# Fitting a nanobody to an exposed sheet of a CHC2 zinc finger protein

A small, exposed β-sheet poses an awkward chemical problem: its aromatic rings lie among charged side chains, so a binder must cover the rings without stranding the charges away from water. Our target, a CHC2 zinc finger domain-containing protein from Bacteroidales, presents such a surface.

Target sequence: MERTEIDAMRHIPLADFLARLGHEPVRRSGNELWYRAPYRNERTPSFRVNVAKQLWYDFGTGKGGDIFTLAGEFIGSNDFMEQVKFIAETANMPMPVPEVSKPTFLPKPSEPAFEGVEA

Starting nanobody: QVQLQESGGGLVQPGGSLRLSCAASGRLSSNYVTSWFRQAPGKEREFVAVADFRAGAAFYADSVQGRFTVSRDDAKNTVYLQMNSLKPEDTAVYYCAITLFDEGFTRSTYWGQGTQVTVSA

Modelled complex:
């Protein structure tokens, strides 16, 4: 997997990704887009995308993250390569090729810089 | 760190009203989101409402739309759930949750311990 391909996926706007999957926001408030949760059966707009930070948060479940974790919710998988594959298929990007010589550093799948600490 | 205490639950007749309070004992930033949940015995927890007061956005479950309203009093560090036209199916333990969004680094969710609401004749 080339790091530049993963970095390109991080720049795909969450709203564009969701739109390709058939989901449109129900309201906009500044930098926040509110959706019905796109990966679970919820009618209340409890899912929020911040367009400036390109982070999502689901207030119904307490989950949040970047495009990779969002892909994980759609496919039910924490496997980063499965998440990458789904994003590539959705965005019509080339499928990343597994590198025979593993990169010494991979970008983290979670972007939000939250420490993964939940109170 | 933030500790939340719900209050204002109780027994009320159908058609009645209650106001639940969710008082925070720690510092709240100006950028937080409040969520309310409820859980009836033997049922899964149900999402009731979410409010982002800074953005002026609030959303409610279909079952409570038009009857419940979320509000706040920043001076008292307290969030409220006003419940009107109560029905027996609103009977549950109600929980508040507050999610703080710090300047770009962390987000933390704090939960109250719940308050019982019972709607019966």
């Amino acid at each position: 997997m080339e790091r530049t391909e993963i970095d390109a996926m991080r720049h795909i706007p969450l709203a564009d990704f969701l739109a390709r999957l058939g989901h449109e926001p129900v309201r906009r408030s500044g930098n926040e887009l509110w959706y019905r949760a796109p990966y679970r059966n919820e009618r209340t707009p409890s899912f929020r995308v911040n367009v400036a930070k390109q982070l999502w948060y689901d207030f119904g479940t307490g989950k949040g993250g970047d495009i990779f974790t969002l892909a994980g919710e759609f496919i039910g998988s924490n496997d980063f390569m499965e998440q990458v594959k789904f994003i590539a298929e959705t965005a019509n990007m080339p499928m990343p090729v597994p590198e025979v010589s593993k990169p010494t550093f991979l970008p983290k799948p979670s972007e939000p810089a939250f420490e993964g600490v939940e109170a | 760190q933030v500790q939340l205490q719900e209050s204002g639950g109780g027994l009320v007749q159908p058609g009645g009203s209650l106001r639940l309070s969710c008082a925070a004992s720690g510092r709240l930033s100006s950028n937080y989101v409040t969520s309310w949940f409820r859980q009836a015995p033997g049922k899964e927890r149900e999402f009731v409402a979410v409010a982002d007061f800074r953005a002026g956005a609030a959303f409610y479950a279909d079952s409570v739309q038009g009857r419940f309203t979320v509000s706040r009093d920043d001076a008292k560090n307290t969030v409220y759930l006003q419940m009107n036209s109560l029905k027996p199916e609103d009977t549950a333990v109600y929980y508040c949750a507050i999610t703080l969004f710090d300047e770009g680094f962390t987000r933390s969710t704090y939960w109250g311990q719940g308050t019982q609401v019972t709607v019966s004749a």

All structures and outcomes here are model predictions, untested by experiment. Numbering runs sequentially along each chain, without an antibody scheme. Target residues are always labeled as such, and all others belong to the binder. Each mutant is built on and compared with the reference, the best design so far.

## CDR2 and CDR3 across the sheet

We begin with F59→D + F105→K. In CDR2, F59 rests on target R27, W34 and P45, while F105 in CDR3 only grazes target A113 and F114. The mutant is a much poorer predicted binder. It has no reliable pose, perhaps because a small, charged aspartate cannot replace a ring against tryptophan and proline.

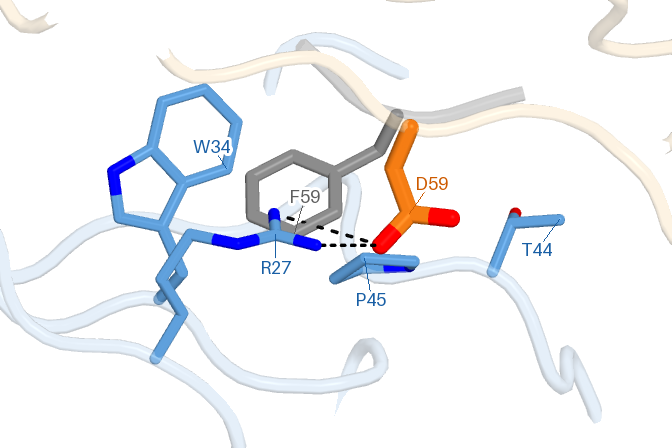
F59→D beside target R27, W34, T44 and P45, with the old side chain gray, the new one orange and target residues blue. Only one of the repeated predictions is pictured each time, with dashes for its possible hydrogen bonds; only those that persist from model to model count as bonds in the text.

Next comes Y32→H + A57→L + F105→W. Y32 in CDR1 has no steady contact, A57 in CDR2 touches target W34, and F105 skims the target's tail. The calculation favors this mutant, which becomes the reference. The pose shifts: L57 reaches target R27, and W105 lies against target N50, K53, L55 and W56, while H32 makes no lasting contact. The broad indole plausibly helps by covering more of the sheet, though no edit is isolated.

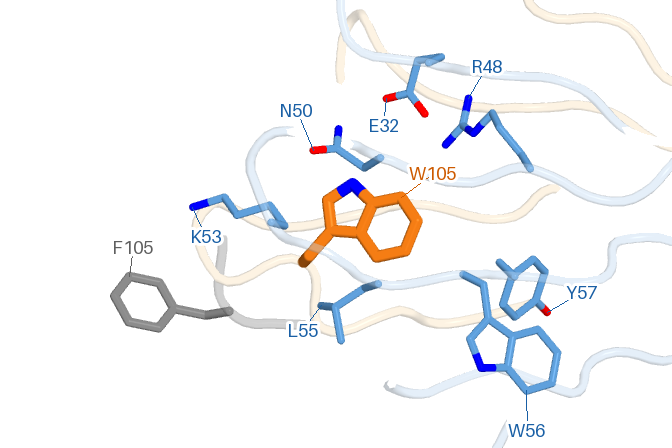
F105→W with target E32, R48, N50, K53, L55, W56 and Y57.

In D52→M + F59→L + T99→V, the CDR2 residue D52 starts out touching target W34 and salt-bridged to target R48. F59 contacts target W34 and P45, and T99 in CDR3 meets target Y57 and F59. Predicted binding is far poorer. No dependable pose emerges, suggesting that aliphatic side chains do not make up for the lost charge, ring and hydroxyl.

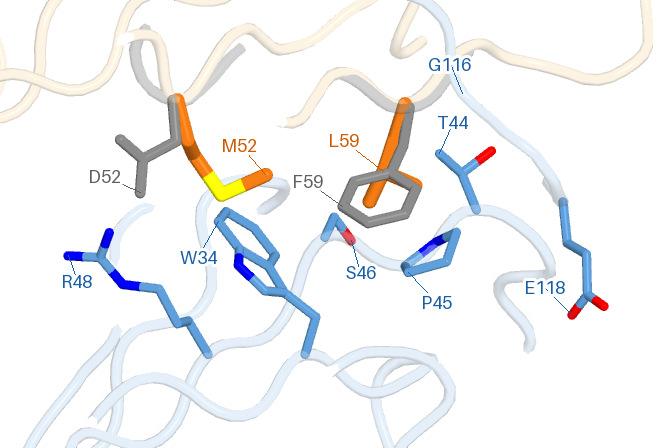
F59→L + D52→M near target W34, T44, P45, S46 and R48.

A58→T + L100→D + G104→D changes one CDR2 and two CDR3 residues, none in steady contact with the target. The result is a better predicted binder, and all three edits are carried forward. In a shifted pose, D104 forms a salt bridge with target K53, and W105 adds a hydrogen bond to target E32 and contact with target R48. T58 and D100 stay unengaged. The gain may reflect the charge pair or a better-seated loop.

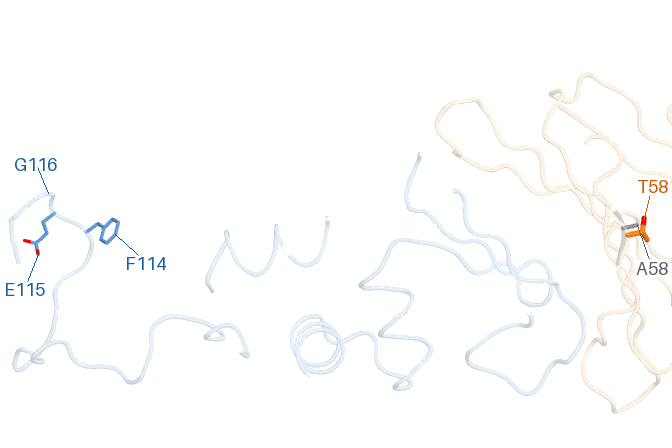
A58→T with target F114, E115 and G116.

## Around target W34, Y57 and F59

Consider A55→L + F59→V + T99→W. A55 in CDR2 brushes target S29, F59 lies on target R27, W34 and P45, and T99 sits against target Y57 and F59. This combination is strongly disfavored and yields no credible pose. Valine may leave a gap where the ring was, while tryptophan may crowd threonine's place.

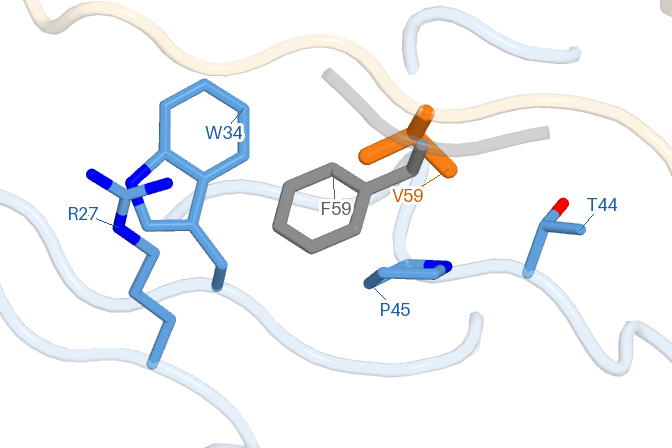
F59→V beside target R27, W34, T44 and P45.

L57→F + F101→V adds a ring where L57 meets target R27 and W34, and removes one where F101, in CDR3, meets target Y57 and F59. The calculation heavily disfavors the exchange. Without a trustworthy pose we can only infer that valine is too short to cover the target's rings, or that phenylalanine fits badly at 57.

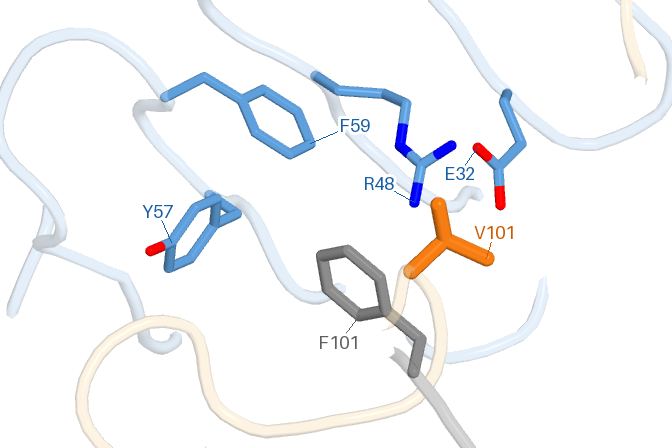
F101→V with target E32, R48, Y57 and F59.

F59→Y + T99→I adds a hydroxyl to the ring on target R27, W34 and P45, and takes one from the residue on target Y57 and F59. The mutant is a far poorer predicted binder. Y59 contacts target T44 and P45 but leaves target R27 and W34, and I99 keeps only target F59. T109 also loses its hydrogen bond to target Y57, and framework F37 its contact with target G60. Even modest added bulk seems to unsettle the fit.

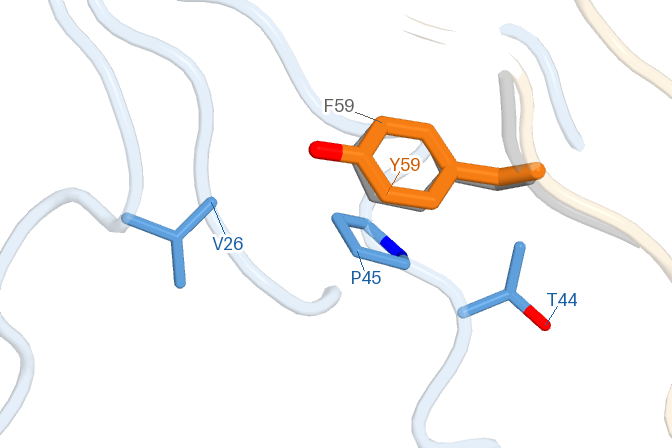
F59→Y near target V26, T44 and P45.

In V33→G + A55→T + F101→E, the old residues are V33 of CDR1 on target F59, A55 at the edge of target S29, and F101 on target Y57 and F59. Predicted binding falls sharply, and the binder finds no convincing pose. Stripping away valine and putting a carboxylate in place of phenylalanine probably leaves the target's rings poorly covered.

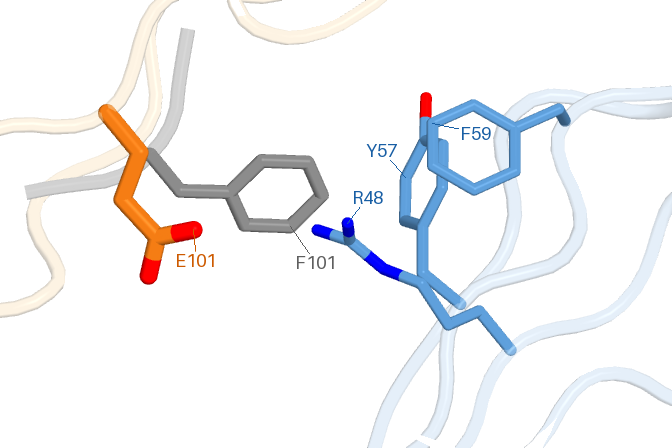
F101→E beside target R48, Y57 and F59.

S35→D + R107→V alters a CDR1 serine in slight contact with target F59 and a CDR3 arginine lying on target Y57. This mutant is strongly disfavored. D35 now presses on target F59 and V107 retains target Y57, but F59 loses target R27, framework D62 loses its salt bridge to target R43, and E103 loses its backbone hydrogen bond to target K53. Burying a charge against a ring is a plausible cause.

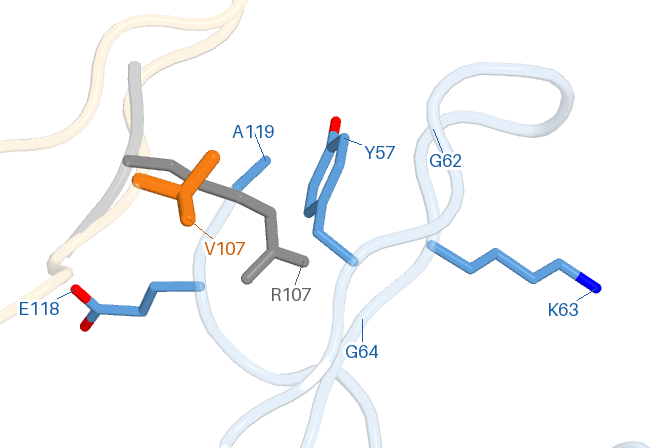
R107→V with target Y57, G62, K63 and G64.

D52→E + F59→I + T99→I lengthens the acid paired with target R48, replaces the ring on target W34 and P45, and enlarges the residue on target Y57 and F59. The calculation rates it a much poorer binder. No pose is well defined. The charge at 52 survives, so shape may be the problem: isoleucine lacks a ring's flat face and is bulkier than threonine.

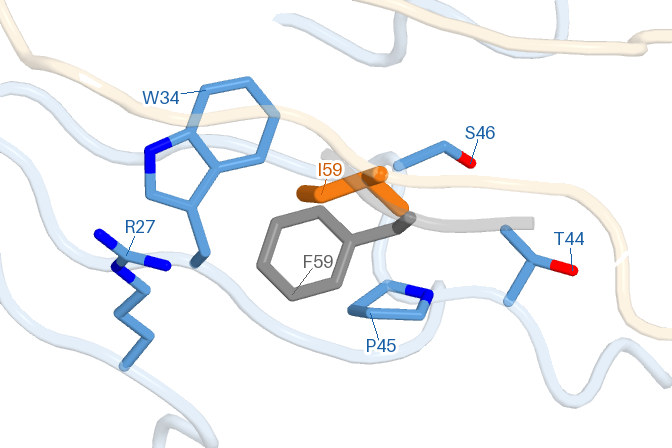
F59→I beside target R27, W34, T44, P45 and S46.

## The CDR3 loop and its neighbors

F59→H + F101→L + D104→Y changes the rings lying on target W34 and target Y57, along with the acid paired to target K53. It is disfavored by a wide margin and has no reliable pose. Histidine is smaller and more polar than phenylalanine, and leucine is not flat, so both patches may lose their fit.

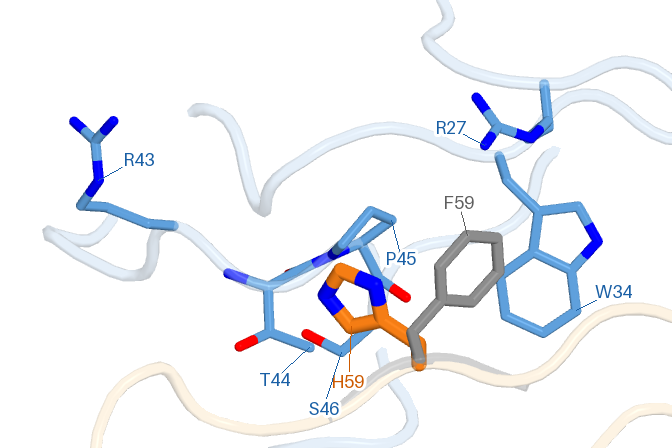
F59→H with target R27, W34, R43, T44, P45 and S46.

F101→V + E103→P + W105→G lies wholly within CDR3. F101 covers target Y57 and F59, the backbone of E103 bonds to target K53, and W105 spans the sheet from target R48 to Y57. A far poorer predicted binder results, with no settled pose. Much contact surface is removed, and proline may also distort the loop.

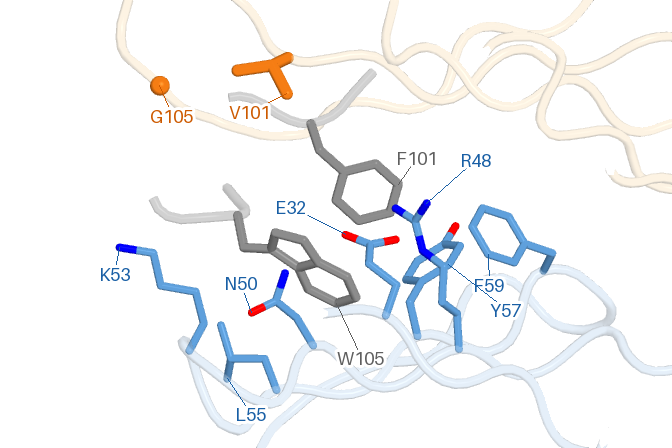
W105→G + F101→V near target E32, R48, N50, K53, L55, Y57 and F59.

D52→P + D104→G replaces the acids that pair with target R48 and K53, respectively. The calculation strongly disfavors the mutant and cannot place it with confidence. Lost charge pairing could be responsible, but so could backbone changes, since proline restricts a loop and glycine loosens it.

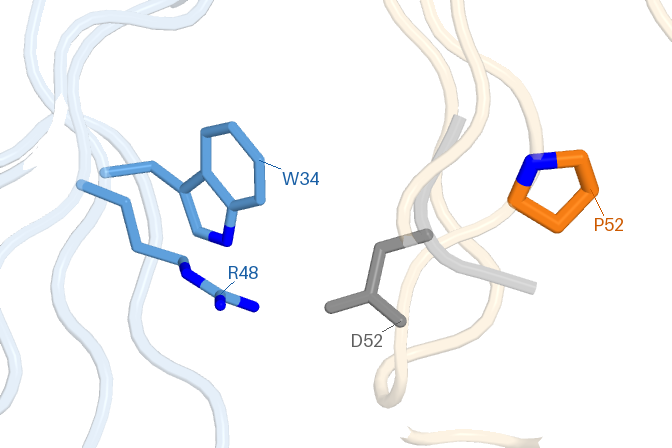
D52→P beside target W34 and R48.

In A55→N + W105→Q, the alanine only skims target S29, whereas the tryptophan covers the sheet and hydrogen-bonds to target E32. This is a poorer predicted binder. N55 gains a hydrogen bond to target S29 and R54 a salt bridge to target E32, but Q105 keeps only target N50 and K53, and E103 loses its backbone bond. The new polar contacts apparently do not repay the loss of the indole.

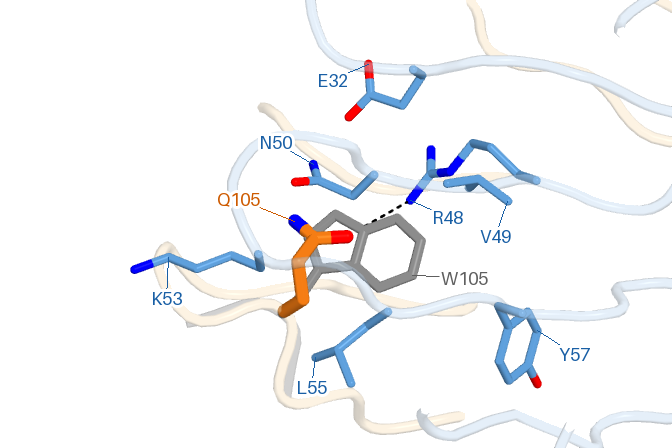
W105→Q with target E32, R48, V49, N50, K53, L55 and Y57.

V33→W + W105→Y + R107→Q edits the valine on target F59, the tryptophan across the sheet and the arginine on target Y57. Predicted binding is much poorer, and no dependable pose remains. Tryptophan may be too large at 33, and tyrosine may not reproduce the indole's coverage at 105.

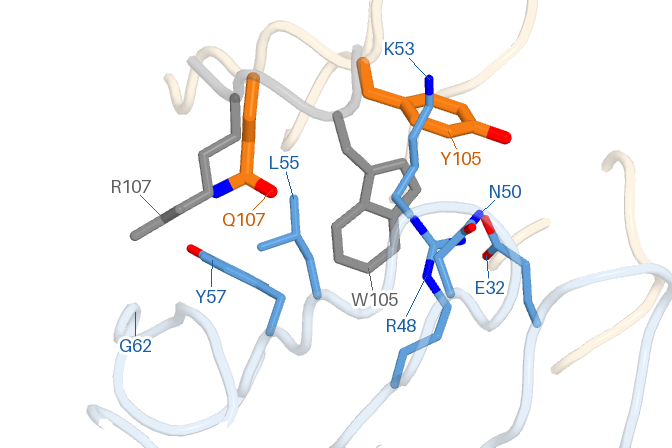
W105→Y + R107→Q near target E32, R48, N50, K53, L55, Y57 and G62.

R107→P + S108→T changes the arginine on target Y57 and a neighbor with no steady contact. The calculation strongly favors this mutant, making it the reference. P107 stays on target Y57, and T108 remains unengaged. Framework F47 gains target F59, F101 gains target R48, and W105 gains target V49. Proline may hold CDR3 in a suitable shape, although threonine could contribute. The salt bridge from D104 to target K53 disappears, so it seems dispensable.

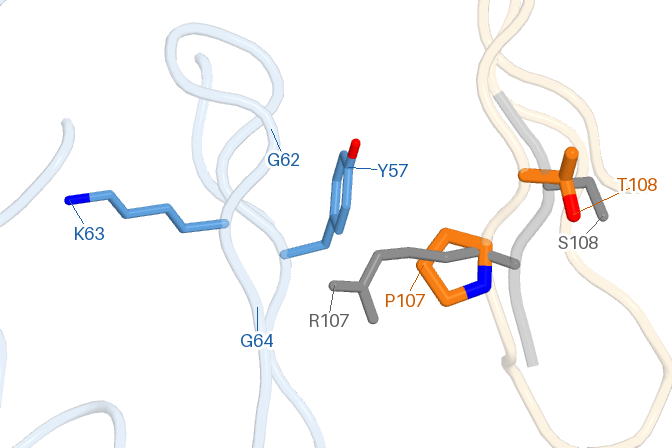
R107→P + S108→T beside target Y57, G62, K63 and G64.

## What the target wants

The best design overall carries Y32→H + A57→L + A58→T + L100→D + G104→D + F105→W + R107→P + S108→T. It is a far better predicted binder than the starting nanobody, with a confidently modelled interface.

Its sequence: QVQLQESGGGLVQPGGSLRLSCAASGRLSSNHVTSWFRQAPGKEREFVAVADFRAGLTFYADSVQGRFTVSRDDAKNTVYLQMNSLKPEDTAVYYCAITDFDEDWTPTTYWGQGTQVTVSA

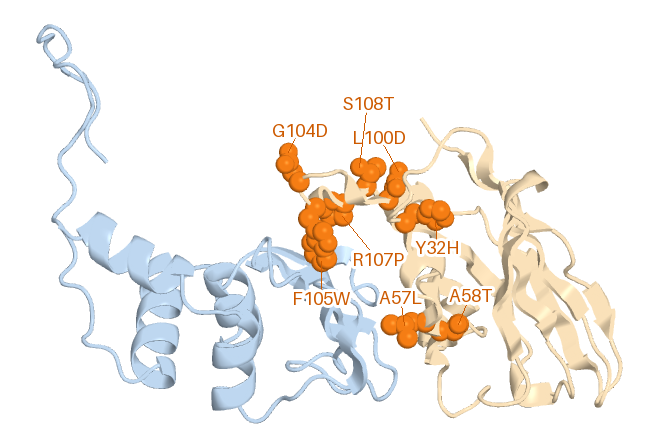
The whole final complex, with the target pale blue, the binder pale orange and side chains that differ from the start as orange spheres.

The predictions favor broad rings at three positions: F59 on target R27, W34 and P45; F101 on target R48, Y57 and F59; and W105 across the sheet around target N50 and L55. Compact side chains fill in between, with V33 and T99 on target F59, L57 on target R27 and W34, and P107 on target Y57. Framework F37 and F47 cover the loop at target G60.

Polar partners complete the favored interface: D52 for target R48, D62 for target R43, R54 for target E32, T109 for target Y57, and the E103 backbone for target K53.

The calculations argue against replacing the three rings, enlarging 33 or 99, changing D52, or placing an acid against target F59. Because every mutant combines edits, these lessons rest on patterns and are firmest where they recur, as with the binder's F59.